Biochemist: The target is 8-oxo-dGTP diphosphatase from Bacillota: MEHRKNIVVVLKGLILHKGTVLIVQRAPHDEVGGGTWELVGGGMRFGEELEAALIREIEEEVGLTVTVEKVLYAATFQTHPTRQVVILTYLCTSEQHEVILSKEHIHYCWATKDEARQLLPPAIVYDFEKNGVFSLAEWR

The starting nanobody is: QLQLVESGGGLVQAGGSMRLSCAASGTISNYIMGWHRQAPGKQRELVAKIDGDRTYYDDSVKGRFTISRDNTKNTVYLQMNSLKVEDTAVYYCAAANAYTGELAYWGQGTQVTVSS

Predicted structure:
């Protein structure tokens, strides 16, 4: 069988609550990518609308119901020679701040800009800088 | 595509030191970089990783191994001191994507053999 090349869409939420942004820490720690901090989100299913998929993933992962406000930026990269990922990062707002983590994450932080710079991987911080994400007035 | 090539392995006596290098064919600054190892008959295990200036080490190597990187040379290093026989393994350089945490690229590995 021939190897098939795939493009998948992953949605990420920059979730604001009272001037801070929710970030979460991956489990497990036994691989290079484990234990790193990230934005909440996940893969789009076939047939879903973009915002609905993001709302579903956020509820599943952190138990929050959010309003999706706007797209902030897109990025793309390969995770395997035959798999490409497109990231769509959305600004979201939440009236709630009580987080209930799924099994995928071991910690969370409602982060200021400075805390996010310190915790998030440099590649994500670079994309935030490039796309003016740290300039959001609502984020302290 | 990023290609990773390890070098610097070989035979060393217990208590000795060795430095592994991982040369990348392109920019590594956007990846979480790390080293895994696989001893004969065992599963591959994470040894160390570096993400920006932040490092992680497996408990079995903490204090003895140091991971570092030179983004201008697209190279990652593993300095291994106070080597033990149980450090004998094939060492693999790896790159993971920050957004998904998935390993995107692996090297072919370099053999490290520690003799008593």
């Amino acid at each position: 069988m021939e190897h098939r090349k795939n493009i998948v869409v992953v949605l990420k939420g920059l979730i604001l609550h009272k001037g801070t942004v929710l970030i979460v820490q991956r489990a497990p720690h036994d691989e290079v990518g484990g234990g790193t901090w990230e934005l909440v989100g996940g893969g789009m299913r076939f047939g879903e609308e973009l915002e609905a998929a993001l709302i579903r993933e956020i509820e599943e992962e952190v138990g929050l119901t959010v309003t999706v406000e706007k797209v902030l930026y897109a990025a793309t990269f390969q995770t395997h020679p035959t798999r490409q990922v497109v990231i769509l990062t959305y600004l979201c707002t939440s009236e709630q701040h009580e987080v209930i983590l799924s099994k995928e994450h071991i910690h969370y932080c409602w982060a200021t800009k400075d805390e996010a710079r310190q915790l998030l991987p440099p590649a994500i911080v670079y994309d935030f800088e490039k796309n003016g994400v740290f300039s959001l007035a609502e984020w302290r | 595509q990023l290609q990773l090539v390890e070098s610097g392995g070989g035979l060393v006596q217990a208590g000795g030191s060795m430095r592994l290098s991982c040369a990348a064919s392109g920019t590594i600054s956007n990846y979480i970089m790390g080293w895994h190892r696989q001893a004969p008959g065992k599963q591959r295990e994470l040894v160390a990783k570096i993400d920006g200036d932040r490092t992680y080490y497996d408990d079995s190597v903490k204090g003895r191994f140091t991971i570092s990187r030179d983004n201008t040379k697209n190279t990652v290093y593993l300095q291994m001191n106070s080597l033990k026989v149980e450090d004998t393994a094939v060492y693999y350089c790896a790159a993971a994507n920050a957004y998904t945490g998935e390993l995107a690229y692996w090297g072919q590995g370099t053999q490290v053999t520690v003799s008593s």

Structural biologist: Every structure and binding outcome here comes from computation, not measurement.

Biochemist: Numbering the nanobody sequentially, what does Lys49Leu/Arg54Ile do?

Structural biologist: Both CDR2 residues hydrogen-bond to target backbone, Lys49 at Val32 and Gly34, Arg54 at Gln118 through Leu120. The design ranks far lower, with no reliable pose. Aliphatic side chains cannot make those bonds, which may explain it.

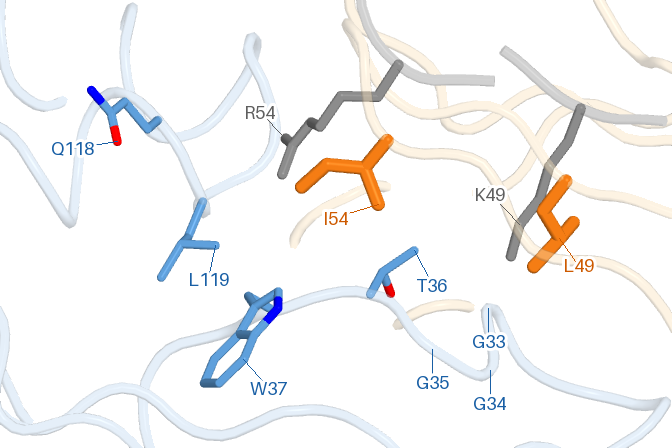
Lys49Leu/Arg54Ile near target Gly34, Gln118 and Leu119, with old side chains gray, new ones orange and target residues blue. Here and below, any dashes link polar atoms that lie close in one sampled model; only those that persist from model to model count as bonds in the text.

Biochemist: And Gly34Trp/Tyr105His?

Structural biologist: Gly34 in CDR1 only grazes target Val32, as Tyr105 in CDR3 does target Gln78. This design ranks higher and becomes the template. The pose shifts: Trp34 lies against target Val32 and Gly33, and binder Ala94 and Trp106 replace Ile32 and His36 around that valine. His105 has no stable contact, so the indole filling space is the likelier cause, though neither substitution is isolated.

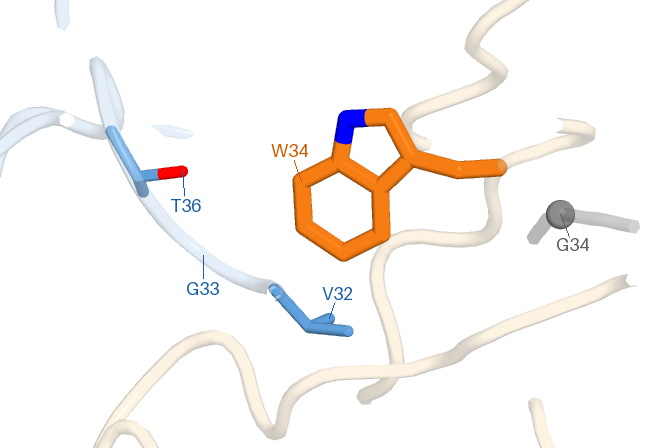
Gly34Trp beside target Val32, Gly33 and Thr36.

Biochemist: What about Ser29Asp/Tyr99Phe?

Structural biologist: Ser29 in CDR1 brushes target Ala123. Tyr99 in CDR3 sits among target Phe77, Ile87 and Ile124, hydrogen-bonding to Tyr73 and Asp127. The pair is predicted to be beneficial and is carried forward. Phe99 loses those two bonds but adds packing against target Ala123 and Asp127, while binder Tyr31 gains target Thr79. Asp29 has no steady partner. The largely hydrophobic pocket may prefer phenylalanine.

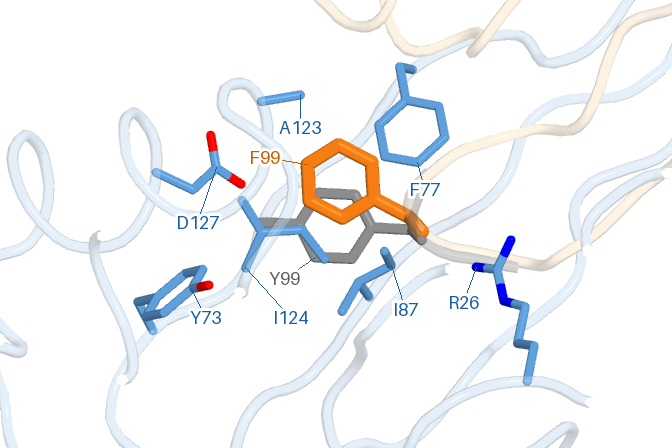
Tyr99Phe among target Tyr73, Phe77, Ile87, Ile124 and Asp127.

Biochemist: How does Ile32Asn/Trp34Leu fare?

Structural biologist: In CDR1, Ile32 rests on target Thr36, and Trp34 on target Val32 and Gly33. The design is predicted to bind far worse and cannot be placed confidently. A polar amide and a smaller leucine probably cover this surface poorly.

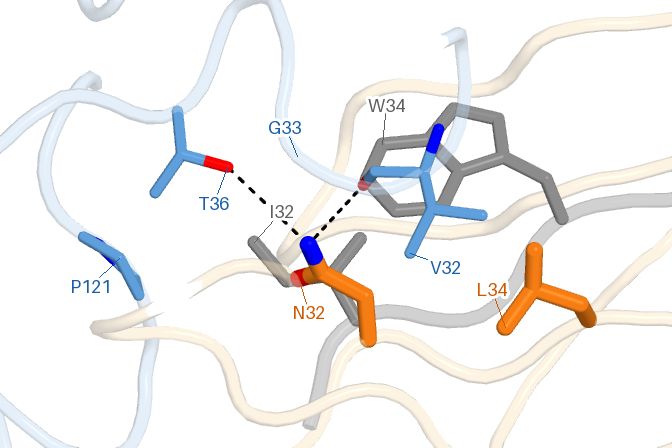
Ile32Asn/Trp34Leu near target Val32, Gly33 and Thr36.

Biochemist: And Phe99Tyr/Thr100Tyr?

Structural biologist: Phe99 fills the pocket, and neighboring Thr100 touches target Val85. This ranks far worse. Tyr99 regains its hydrogen bonds and Tyr100 reaches target Val10 and Arg83, but binder Tyr31 and Glu102 lose packing against target Thr79. The added bulk may displace them.

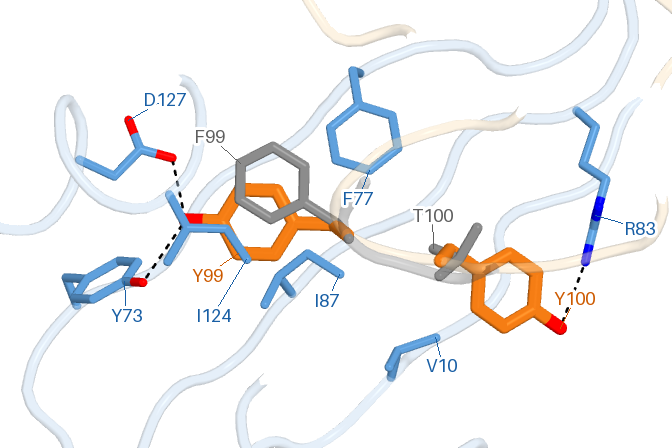
Phe99Tyr/Thr100Tyr with target Val10, Tyr73, Arg83 and Asp127.

Biochemist: What happens with Trp34Gly/Phe99Tyr?

Structural biologist: This restores the starting residues where Trp34 covers target Val32 and Phe99 occupies the pocket. It is a poorer predicted binder. Gly34 scarcely reaches the valine, Tyr99 bonds as before, and binder Tyr31 leaves target Thr79. Asp29 and His105 remain, so Trp34 and Phe99 appear to matter, at least as a pair.

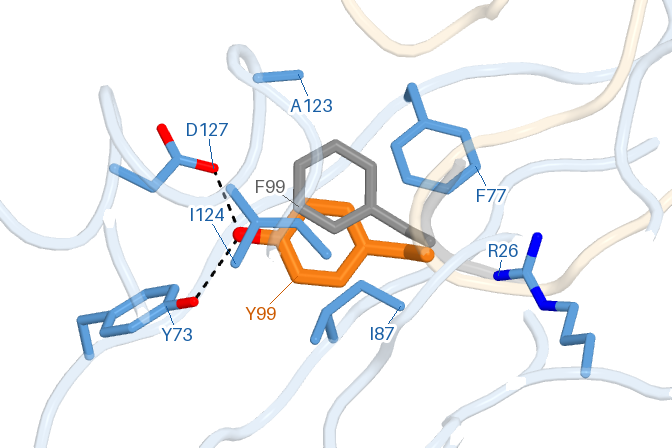
Phe99Tyr among target Tyr73, Phe77 and Asp127.

Biochemist: What about Gly52Asp/Leu103Ile?

Structural biologist: Gly52 in CDR2 skims target Pro122, and Leu103 in CDR3 leans on target Val32. The design ranks far lower, without a dependable pose. Aspartate may crowd the proline, or isoleucine's branching may fit the valine badly.

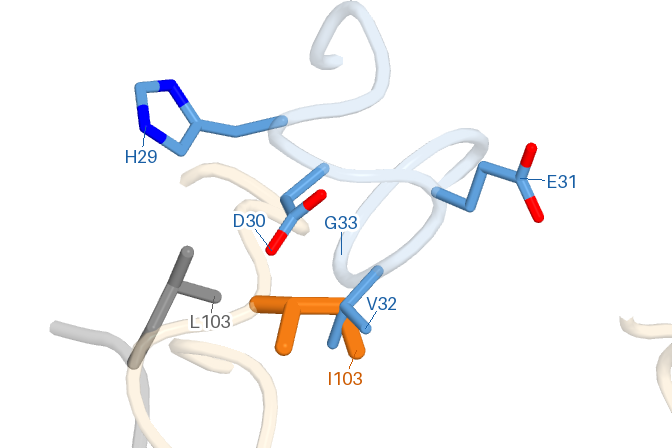
Leu103Ile, overlaid on the template's pose, near target His29 through Gly33.

Biochemist: And Asn30Val/Leu103His?

Structural biologist: Asn30 in CDR1 lightly touches target Phe77 and Ala123, while Leu103 meets target Val32. The pair is predicted to be strongly deleterious. Val30 packs against target Phe77, but His103 moves to target His29, and packing at target Thr79 disappears. Losing hydrophobic cover on the valine plausibly contributes.

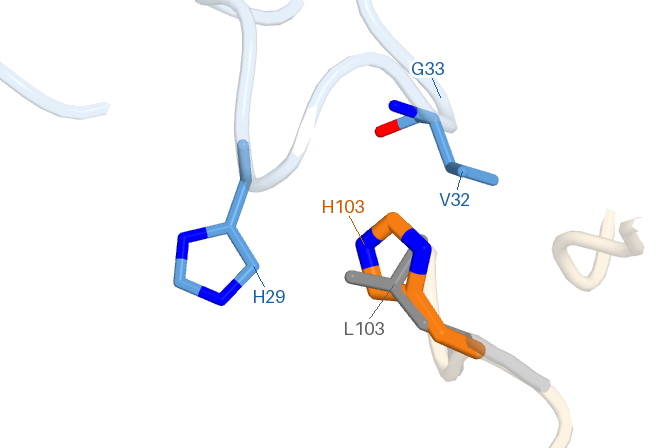
Leu103His beside target His29, Val32 and Gly33.

Biochemist: How about Ile32Leu/Leu103Val?

Structural biologist: The original residues contact target Thr36 and Val32, respectively. This ranks far worse, and its placement is uncertain. Both substitutions stay hydrophobic, suggesting that shape matters at one or both sites.

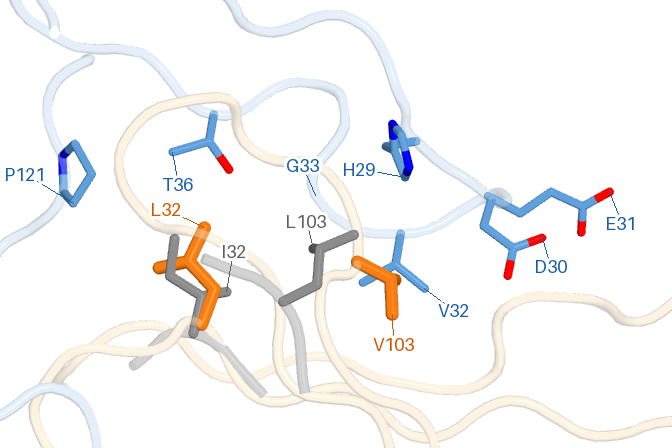
Ile32Leu/Leu103Val, overlaid on the template's pose, near target Val32 and Thr36.

Biochemist: What does Arg54Gln/Asn97His do?

Structural biologist: In the template, Arg54 hydrogen-bonds to the backbone of target Arg117, Gln118 and Leu120. Asn97 in CDR3 bonds through its own backbone to target Arg26. The design is a far poorer predicted binder. His97 keeps that bond and adds target Phe77 and Thr79, but Gln54 retains only packing against target Pro122. Glutamine probably lacks the reach and charge to cap the carbonyls at this helix end.

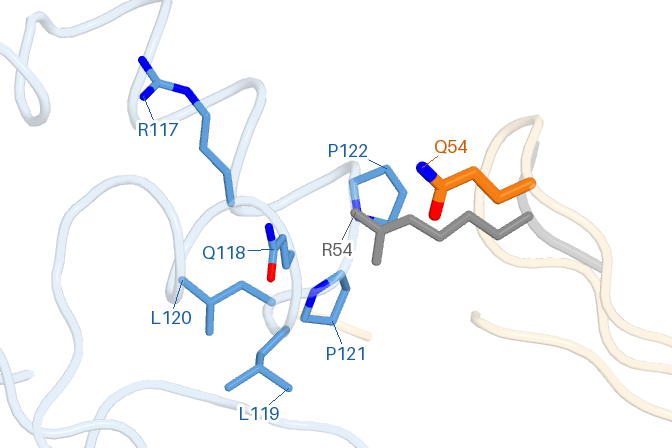
Arg54Gln beside target Arg117 through Pro122.

Biochemist: And Ile32Asn/Phe99Met?

Structural biologist: Ile32 contacts target Thr36, and Phe99 the pocket around target Phe77. This ranks far lower, with no trustworthy pose. Asparagine gives up hydrophobic surface and methionine the flat ring, and either could be responsible.

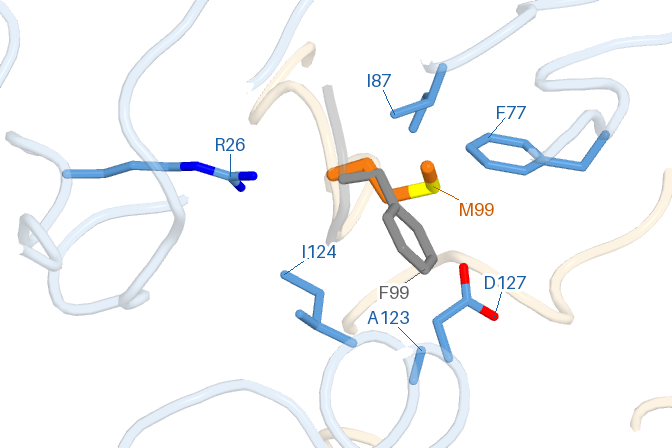
Phe99Met, overlaid on the template's pose, among target Phe77, Ile87 and Ile124.

Biochemist: What about Asp53Arg/Thr100Asn?

Structural biologist: Asp53 in CDR2 hardly reaches target Pro122, while Thr100 rests against target Val85. The design is predicted to bind far worse, and no clear pose emerges. The charge reversal or the loss of threonine's methyl might matter, but the contacts do not settle it.

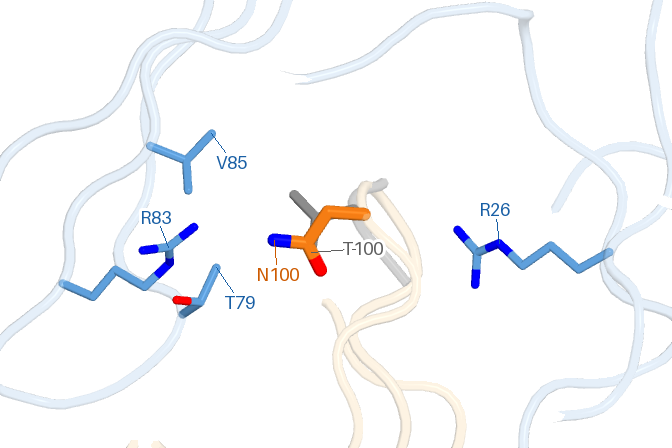
Thr100Asn, overlaid on the template's pose, near target Thr79, Arg83 and Val85.

Biochemist: How does Arg54Tyr/Asn97Ile fare?

Structural biologist: Arg54 caps the target helix, and Asn97's backbone holds target Arg26. This ranks far worse, without a credible placement. Tyrosine presumably cannot reproduce arginine's spread of hydrogen bonds, although isoleucine could also disturb CDR3.

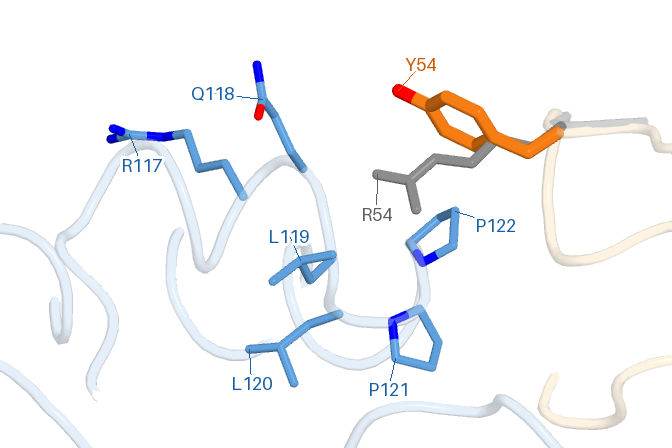
Arg54Tyr, overlaid on the template's pose, beside target Arg117 through Pro122.

Biochemist: And Arg54Lys/Leu103Phe?

Structural biologist: Arg54 bonds to that same helix end, and Leu103 sits against target Val32. The substitutions are predicted to be strongly deleterious, leaving the pose unresolved. Positive charge alone may not replace arginine, or phenylalanine may be too bulky.

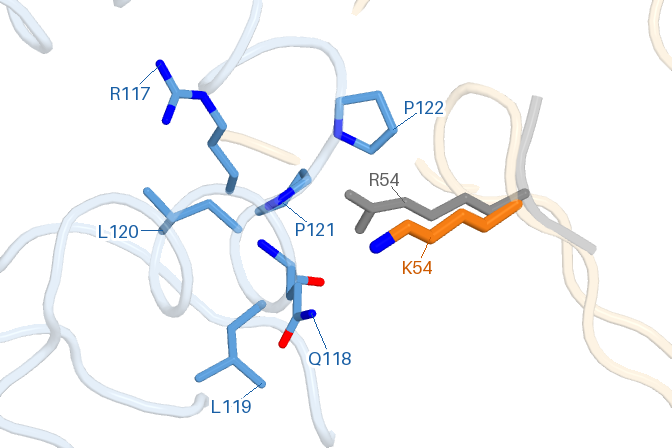
Arg54Lys, overlaid on the template's pose, beside target Arg117 through Pro122.

Biochemist: What about Asp51Ile/Phe99Met?

Structural biologist: Asp51 in CDR2 lies against target Pro121, and Phe99 fills the pocket. The design ranks far lower and has no reliable pose. Methionine may fit the pocket poorly, but it never appears without a second substitution.

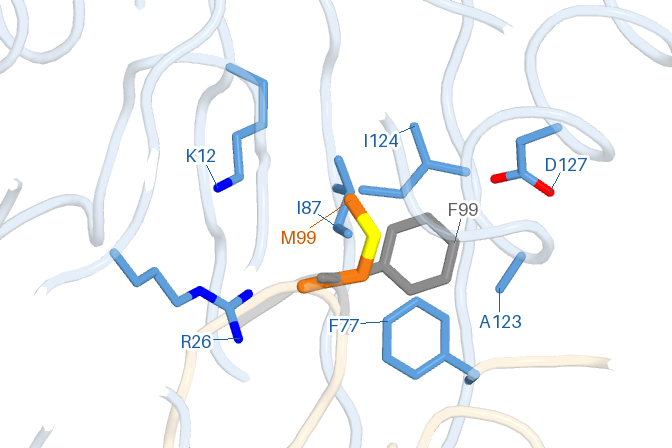
Phe99Met, overlaid on the template's pose, near target Lys12, Phe77 and Ile124.

Biochemist: Which design is best overall?

Structural biologist: The template carrying Ser29Asp/Gly34Trp/Tyr99Phe/Tyr105His, which is predicted to bind far better than the start: QLQLVESGGGLVQAGGSMRLSCAASGTIDNYIMWWHRQAPGKQRELVAKIDGDRTYYDDSVKGRFTISRDNTKNTVYLQMNSLKVEDTAVYYCAAANAFTGELAHWGQGTQVTVSS

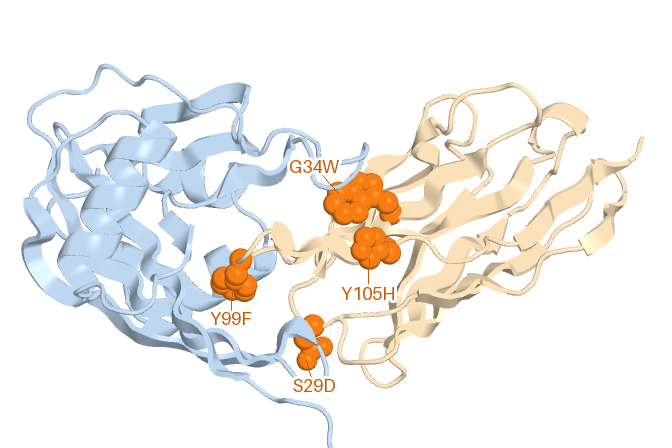
The final complex, with the target pale blue, the binder pale orange and the substituted side chains as orange spheres.

Biochemist: What does this target want from a binder?

Structural biologist: The predictions favor hydrophobic cover on target Val32 from binder Trp34 and Leu103, with Ile32 against target Thr36. They favor phenylalanine at binder position 99, in the pocket formed by target Phe77, Ile87 and Ile124, and arginine at position 54 to bond with the backbone around target Gln118. CDR3's backbone holds target Lys12 and Arg26, binder Tyr31 and Glu102 engage target Thr79, and Glu102 forms a salt bridge with target Arg83.

Because substitutions come in pairs, individual preferences remain inferences. With that caution, the predictions argue against shrinking binder Trp34, enlarging Thr100, or replacing Ile32, Arg54, Phe99 or Leu103, even with similar side chains.